# A helical minibinder against Bacillaceae phosphoglycerate mutase

The starting design is a 93-residue minibinder that lays its first and third helices against a largely hydrophobic surface of phosphoglycerate mutase from Bacillaceae. All structures and outcomes here are predictions, with no binding measurements behind them.

Target: MKIGLVRHFKVIRGYPEKKIISQKELFQWIEEYETSDIEDGTVDLGGIEWTKCYSSDVHRAVKTAQQIFSGEIVKMKELREIPMYPLFNRNMKLPFLMWAILVRTAWLINHKSQLETKYDVEKRINSVLDLIMQSQNENILIVGHGAFLMMMSKELLKRGFIGKKITRPENGKLYIFEKI

Starting design: SKKKKKILKILKDFFKENMELQQERQKAEGGMSPKEKKKLLRKTMKIFDKVLEQIEELGSDDPGVFFLTFLITEKYKKLQKELEELEEEEAKQ

Modelled complex:
Amino acid sequence: MKIGLVRHFKVIRGYPEKKIISQKELFQWIEEYETSDIEDGTVDLGGIEWTKCYSSDVHRAVKTAQQIFSGEIVKMKELREIPMYPLFNRNMKLPFLMWAILVRTAWLINHKSQLETKYDVEKRINSVLDLIMQSQNENILIVGHGAFLMMMSKELLKRGFIGKKITRPENGKLYIFEKI
Amino acid sequence: SKKKKKILKILKDFFKENMELQQERQKAEGGMSPKEKKKLLRKTMKIFDKVLEQIEELGSDDPGVFFLTFLITEKYKKLQKELEELEEEEAKQ
């Protein structure tokens, strides 16, 4: 069986224009990002006949899946990105990517501010993979998000799939994992 | 765990060094010359190189560490692009 992981196409809403932003402005941008459209694109599907597609239920993932797969798309909230939560109630300003690094550091160390833990994410990854692997002779696309797909790629390797772990999740790129 | 304490120390030092450079930039109230901007940018890029080396030496296979490395690398690429733009502007003059 082959499992293909695809990160959604790039969202039209780019990084914030301001060089430094508050935590409030960060989360305002996140809301704008969530409602923004995607850039149209194509994915090199590797000459493989994909028979099923699972997608995060978030708009940017669903639209990507609809552009690359012509059959039924099964939408799953379990495929959503690892959420970012506010760290503290303080007026600090940082560049966007420094906020992202800070929040993901908090997540890595299980800081109380981050409400979905690594364990919680691993549980929903395994829930999805347990469901998908009931169809052993099928080639399955999964359309999702950067951080989540990186964690799923490692779990696939632990399950004996052959593939390259995702260390740099690019938009609209197919990552293939195969188990004989 | 020992690896979580090490990664926290590495990232704490990284944030501290970045904040020190940001304070240095803010003290230049009259603005910075192109030469001063490039010097500060190169110092910032050295801090990013250092943290990436320290994380690599840790030898972690934790996906959370990989994702942090990805984000740090994305910021580094933006810094490289910013430096290239400053050098292109000088070449046009």

Binder helix 1 follows the target helix carrying Met98, Ile101, Leu102 and Thr105. Helix 3 meets the same target helix and reaches across to target Ala147, Met150 and Pro169. In the loop before it, binder Asp61 and Asp62 form salt bridges with target Lys154 and Lys118. Each step makes swaps in the parent, the best design so far, and is compared with it.

## Step 1: M19Y, Q22S, F67Y

Binder Met19 grazes target Leu94, Gln22 grazes target Ile20 and Lys93, and Phe67 rests against target Arg104, Ala147 and Met150. The variant ranks about level with the parent, which stays. Tyr19 sits closer against Leu94 and Tyr67 keeps the same partners, so the added hydroxyl at 67 seems tolerated.

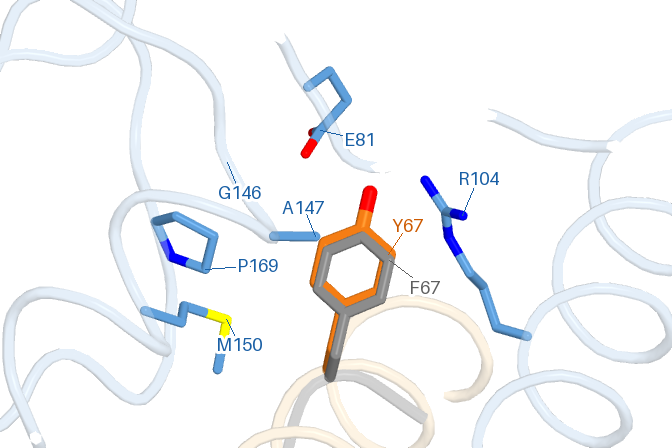
F67Y, with the old side chain gray, the new one orange, and target residues including Arg104, Ala147 and Met150 blue. Only one of the repeated predictions is pictured each time, with dashes for its possible hydrogen bonds; the text follows the consensus of the predictions, so the two can differ.

## Step 2: R25Y

Binder Arg25, in helix 1, has no stable contact with the target. Predicted binding is essentially unchanged, and the swap is dropped. The pose shifts, but Tyr25 also finds no partner, which probably explains the indifference.

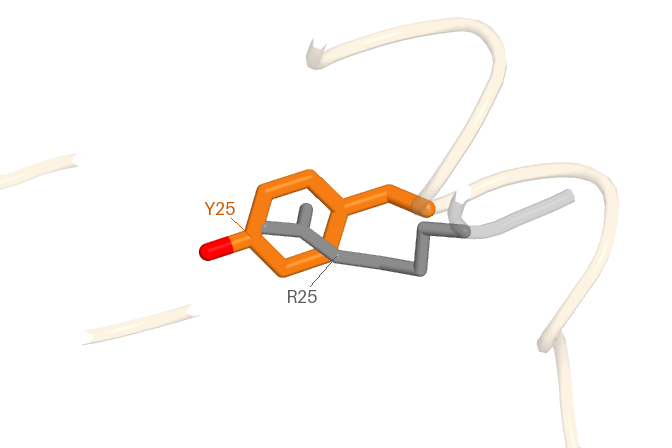
R25Y, with the old binder overlaid on the new pose and no target residue close enough to draw.

## Step 3: F14Q, F15W, F70L

Binder Phe14 touches target Met98, Phe15 covers target Met98, Ile101 and Leu102, and Phe70 lies against target Arg168 and Pro169. This combination ranks far worse and is discarded. The binder can no longer be placed reliably, so there are no new contacts to interpret, and no single swap can be blamed.

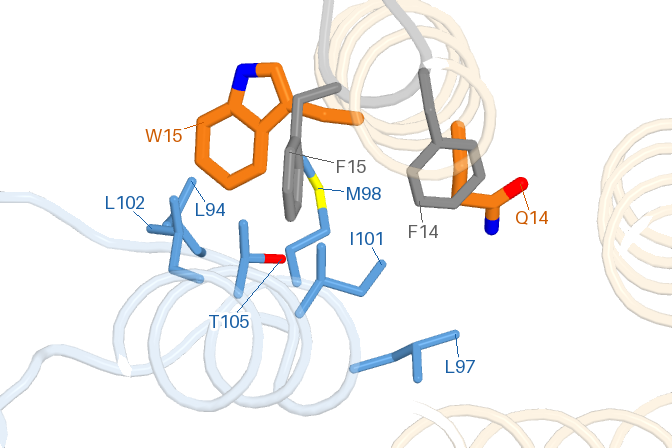
F15W and F14Q, with target residues including Met98, Ile101 and Leu102.

## Step 4: N18Y

Binder Asn18, in helix 1, contacts target Met98. The swap is predicted to improve binding, and this design becomes the parent. Tyr18 spans target Pro95, Leu97 and Met98, and its ring likely suits this nonpolar patch better than a small amide does. The pose also shifts, with binder Lys4 gaining a hydrogen bond to the backbone of target Ile109 and the loop losing its original salt bridges.

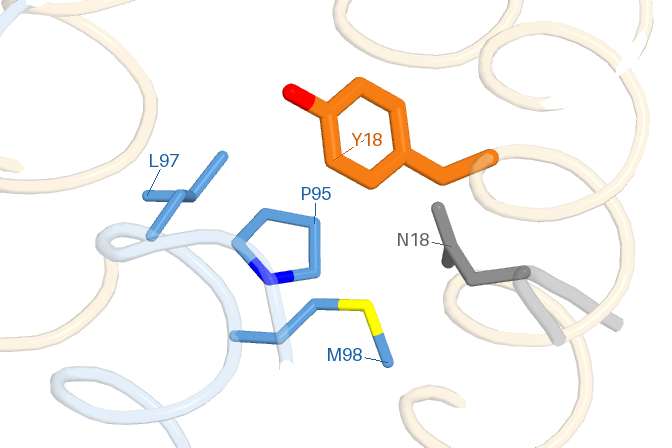
N18Y beside target Pro95, Leu97 and Met98.

## Step 5: G64S, V65A, F67H

Early in binder helix 3, Gly64 and Val65 brush target Leu108, while Phe67 now meets target Glu81, Ile82, Arg104 and Ala147. The result is inferior by the score and is not kept. In a shifted pose, Ser64 meets Leu108, Ala65 loses contact, and His67 lies among target Trp107, Leu108, Ala147, Met150 and Met151. A polar imidazole may fit these greasy surroundings poorly, though its effect is not isolated.

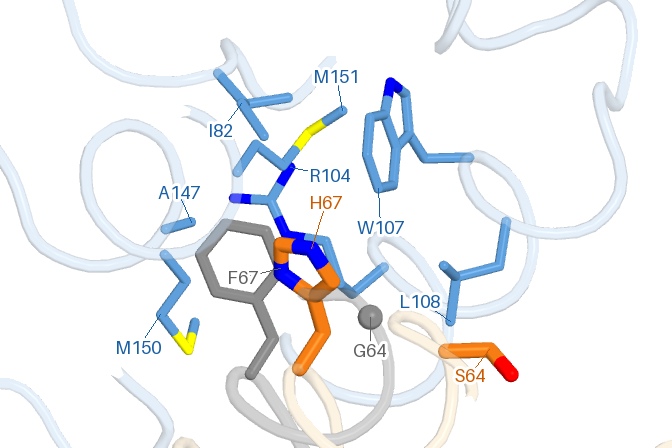
F67H and G64S, with target residues including Trp107, Leu108 and Met150.

## Step 6: M19Y

In this parent, binder Met19 leans on target Pro95 and Met98. The ranking hardly moves, so methionine stays. Tyr19 keeps both partners and adds target Leu94, suggesting that extra coverage at this edge is worth little.

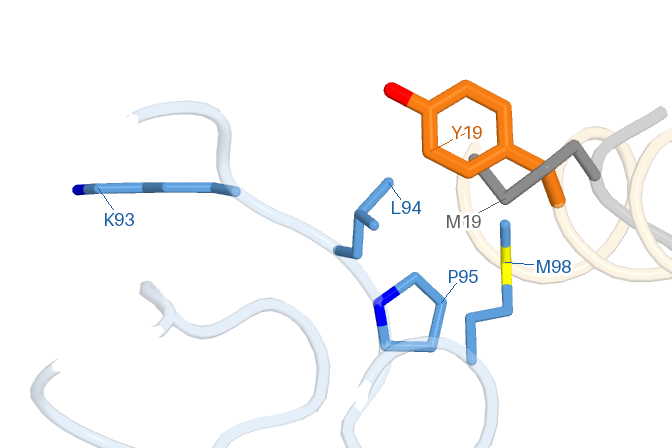
M19Y near target Lys93, Leu94, Pro95 and Met98.

## Step 7: D61F

Binder Asp61, in the loop, now forms a salt bridge with target Lys165. Predicted binding is weaker, and aspartate is retained. Phe61 rests against target Arg168 instead, which apparently cannot make up for a lost charge pair in this basic region.

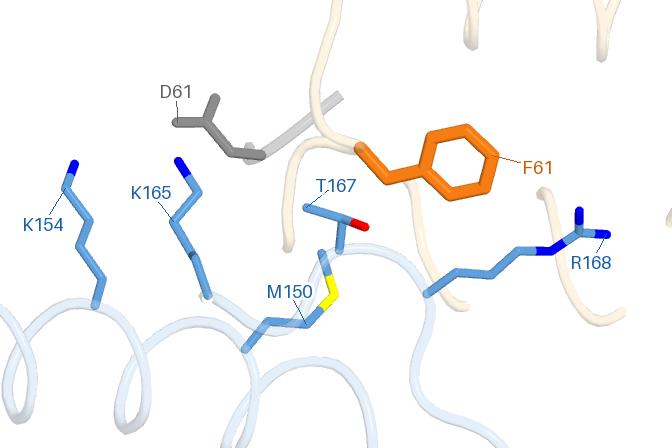
D61F, with target residues including Lys154, Lys165 and Arg168.

## Step 8: K81E

Binder Lys81, in helix 3, makes no lasting target contact. Reversing its charge leaves the ranking about the same, and the parent stands. Binder Glu81 is likewise unpaired, so charge here seems to matter little.

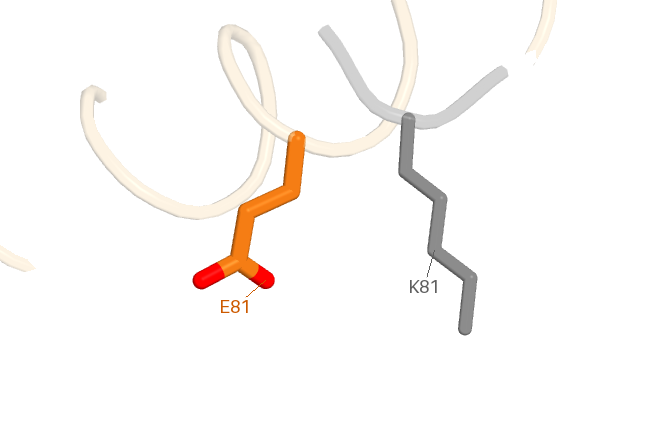
K81E, with no target residue near enough to show.

## Step 9: F15M

Binder Phe15 sits on target Met98, Ile101 and Leu102. Methionine is predicted to impair binding and is not adopted. It reaches the same residues, so its partners alone do not explain the loss. A flat, rigid ring may cover them better than a flexible chain.

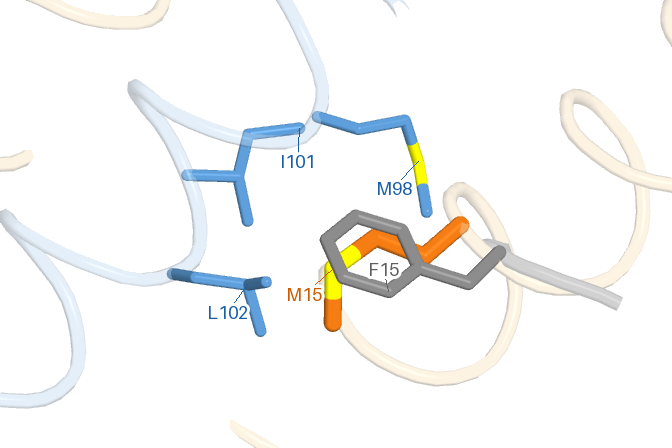
F15M against target Met98, Ile101 and Leu102.

## Step 10: F15I, Y18N, L68F

Binder Phe15 covers that same patch, Tyr18 spans target Pro95, Leu97 and Met98, and Leu68 touches target Ile101. The variant is far inferior by the score and is set aside. Ile15 keeps the old partners and Phe68 adds target Arg104 and Thr105, but Asn18 reaches only Met98. Undoing step 4 probably accounts for part of the loss, and the other swaps may add to it.

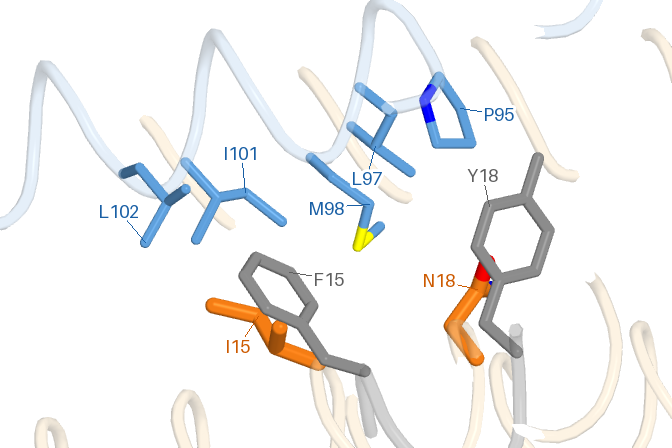
F15I and Y18N, with target residues including Pro95, Met98 and Ile101.

## Step 11: F15H

Here histidine replaces binder Phe15 over target Met98, Ile101 and Leu102. It ranks worse, so phenylalanine remains. His15 holds only Met98, which suggests that a ring here must also be hydrophobic.

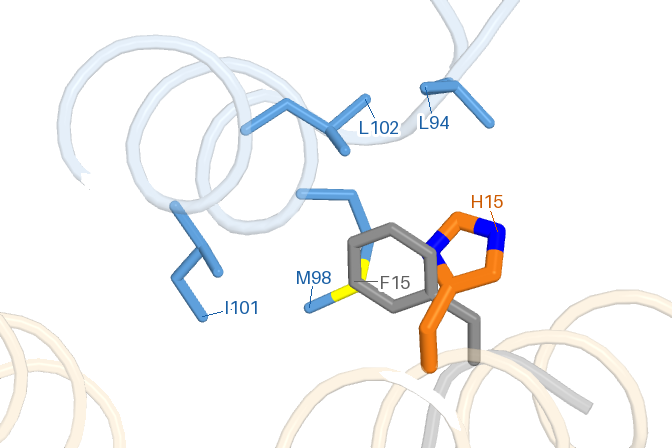
F15H near target Leu94, Met98, Ile101 and Leu102.

## Step 12: F15M, E29D, I72F

Binder Phe15 occupies its usual patch, loop residue Glu29 pairs with target Lys19, and Ile72 touches target Ile101. Together the swaps weaken predicted binding, and the parent holds. Met15 keeps the same neighbours, the shorter Asp29 loses the salt bridge, and Phe72 adds target Leu97. F15M ranks worse alone and could be enough to explain this.

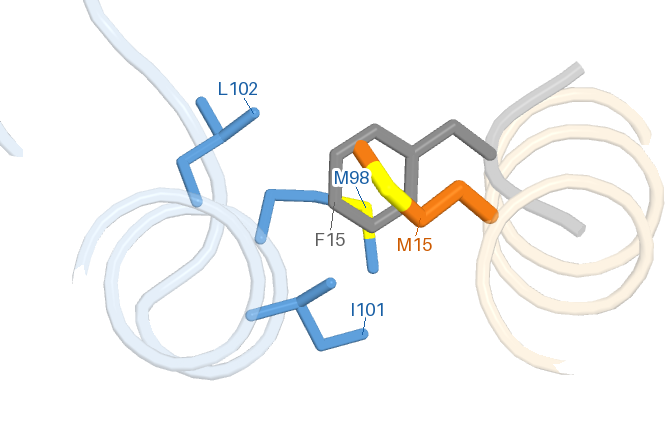
F15M with target Met98, Ile101 and Leu102.

## Step 13: F67I, K75G, K81E

Binder Phe67 contacts target Glu81, Ile82, Arg104 and Ala147, Lys75 lies against target Tyr15 and Leu97, and binder Lys81 has no steady partner. This design is superior by the score and becomes the parent, carrying all three swaps. The pose shifts: Ile67 meets target Arg104, Ala147 and Met150, Gly75 only skims Leu97, and binder Phe48 in helix 2 reaches target Met98. K81E alone is neutral, so the smaller side chains at 67, 75 or both may let the helices settle more favorably.

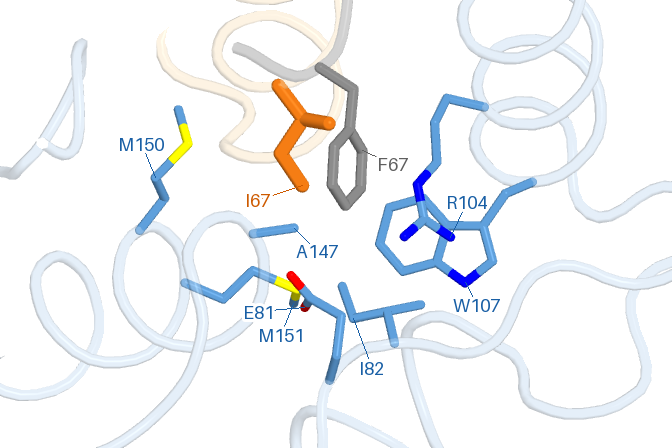
F67I, with target residues including Arg104, Ala147 and Met150.

## Step 14: I67A, L68T, T69Y

Binder Ile67 sits against target Arg104, Ala147 and Met150, Leu68 covers target Ile101, Arg104, Thr105 and Leu108, and Thr69 has no regular partner. Predicted binding is much weaker, and the swaps are rejected. Ala67 contacts only target Trp107 and Thr68 scarcely reaches its neighbours. The lost hydrophobic packing likely outweighs a new hydrogen bond from Tyr69 to target Arg168.

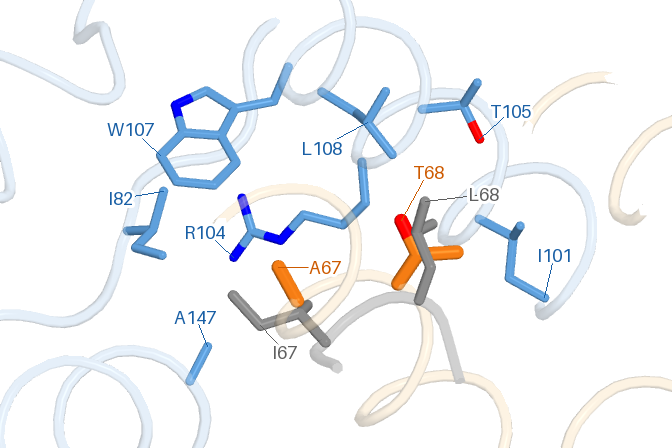
I67A and L68T, with target residues including Ile101, Arg104 and Trp107.

## Step 15: I67A

This swap alone trims binder Ile67 where it meets target Arg104, Ala147 and Met150. The design ranks far worse, and isoleucine stays. Ala67 merely grazes Ala147, and helix 1 loses some contacts too. A methyl group appears too small to fill this site.

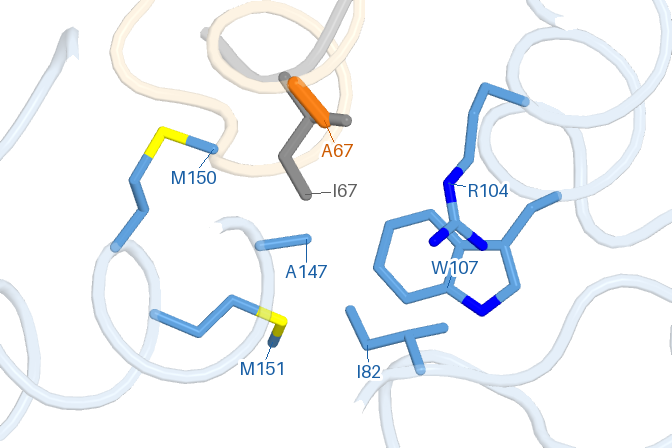
I67A, with target residues including Arg104, Ala147 and Met150.

## Step 16: Q26S

Binder Gln26, in helix 1, has no persistent target contact. The swap makes no appreciable difference to predicted binding and is not carried forward. Ser26 also stays clear of the target, the likely reason.

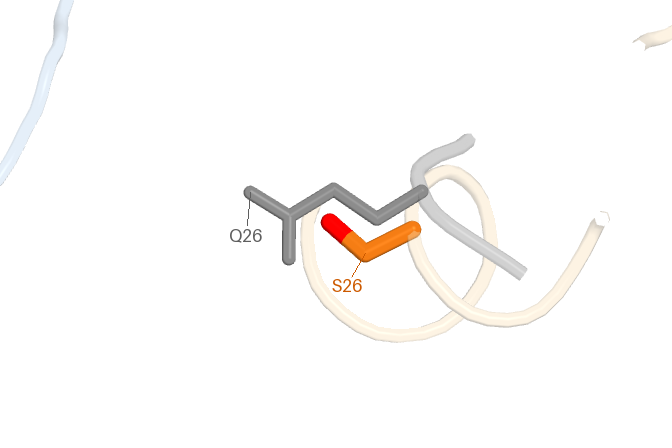
Q26S, with no target residue within drawing range.

## The final design: N18Y, F67I, K75G, K81E

The best design comes from step 13 and ranks far better than the start, with a confidently predicted interface.

Final design: SKKKKKILKILKDFFKEYMELQQERQKAEGGMSPKEKKKLLRKTMKIFDKVLEQIEELGSDDPGVFILTFLITEGYKKLQEELEELEEEEAKQ

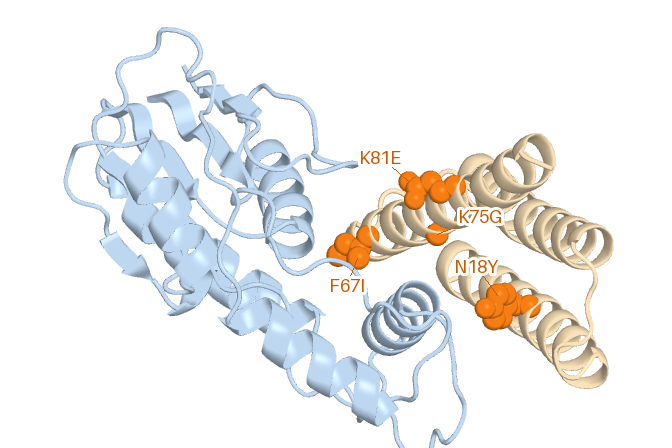
The final complex, with the target pale blue, the binder pale orange, and side chains that differ from the start as orange spheres.

## What this target wants

The predictions favor a hydrophobic face along the target helix from Leu97 to Ile109. On binder helix 1, they prefer phenylalanine at 15, over target Met98, Ile101 and Leu102, and tyrosine at 18, beside Met98. On helix 3, position 67 needs a substantial nonpolar side chain against target Arg104, Ala147 and Met150; the best design uses isoleucine, together with glycine at 75. Binder Leu68, Leu71 and Ile72 complete the face around target Ile101, though none is tested alone. Aspartate at binder position 61 suits target Lys154 and Lys165.

The predictions argue against methionine or histidine at 15, alanine at 67, and phenylalanine in place of the acid at 61. The swaps tried at binder positions 19, 25, 26 and 81 offer little on their own.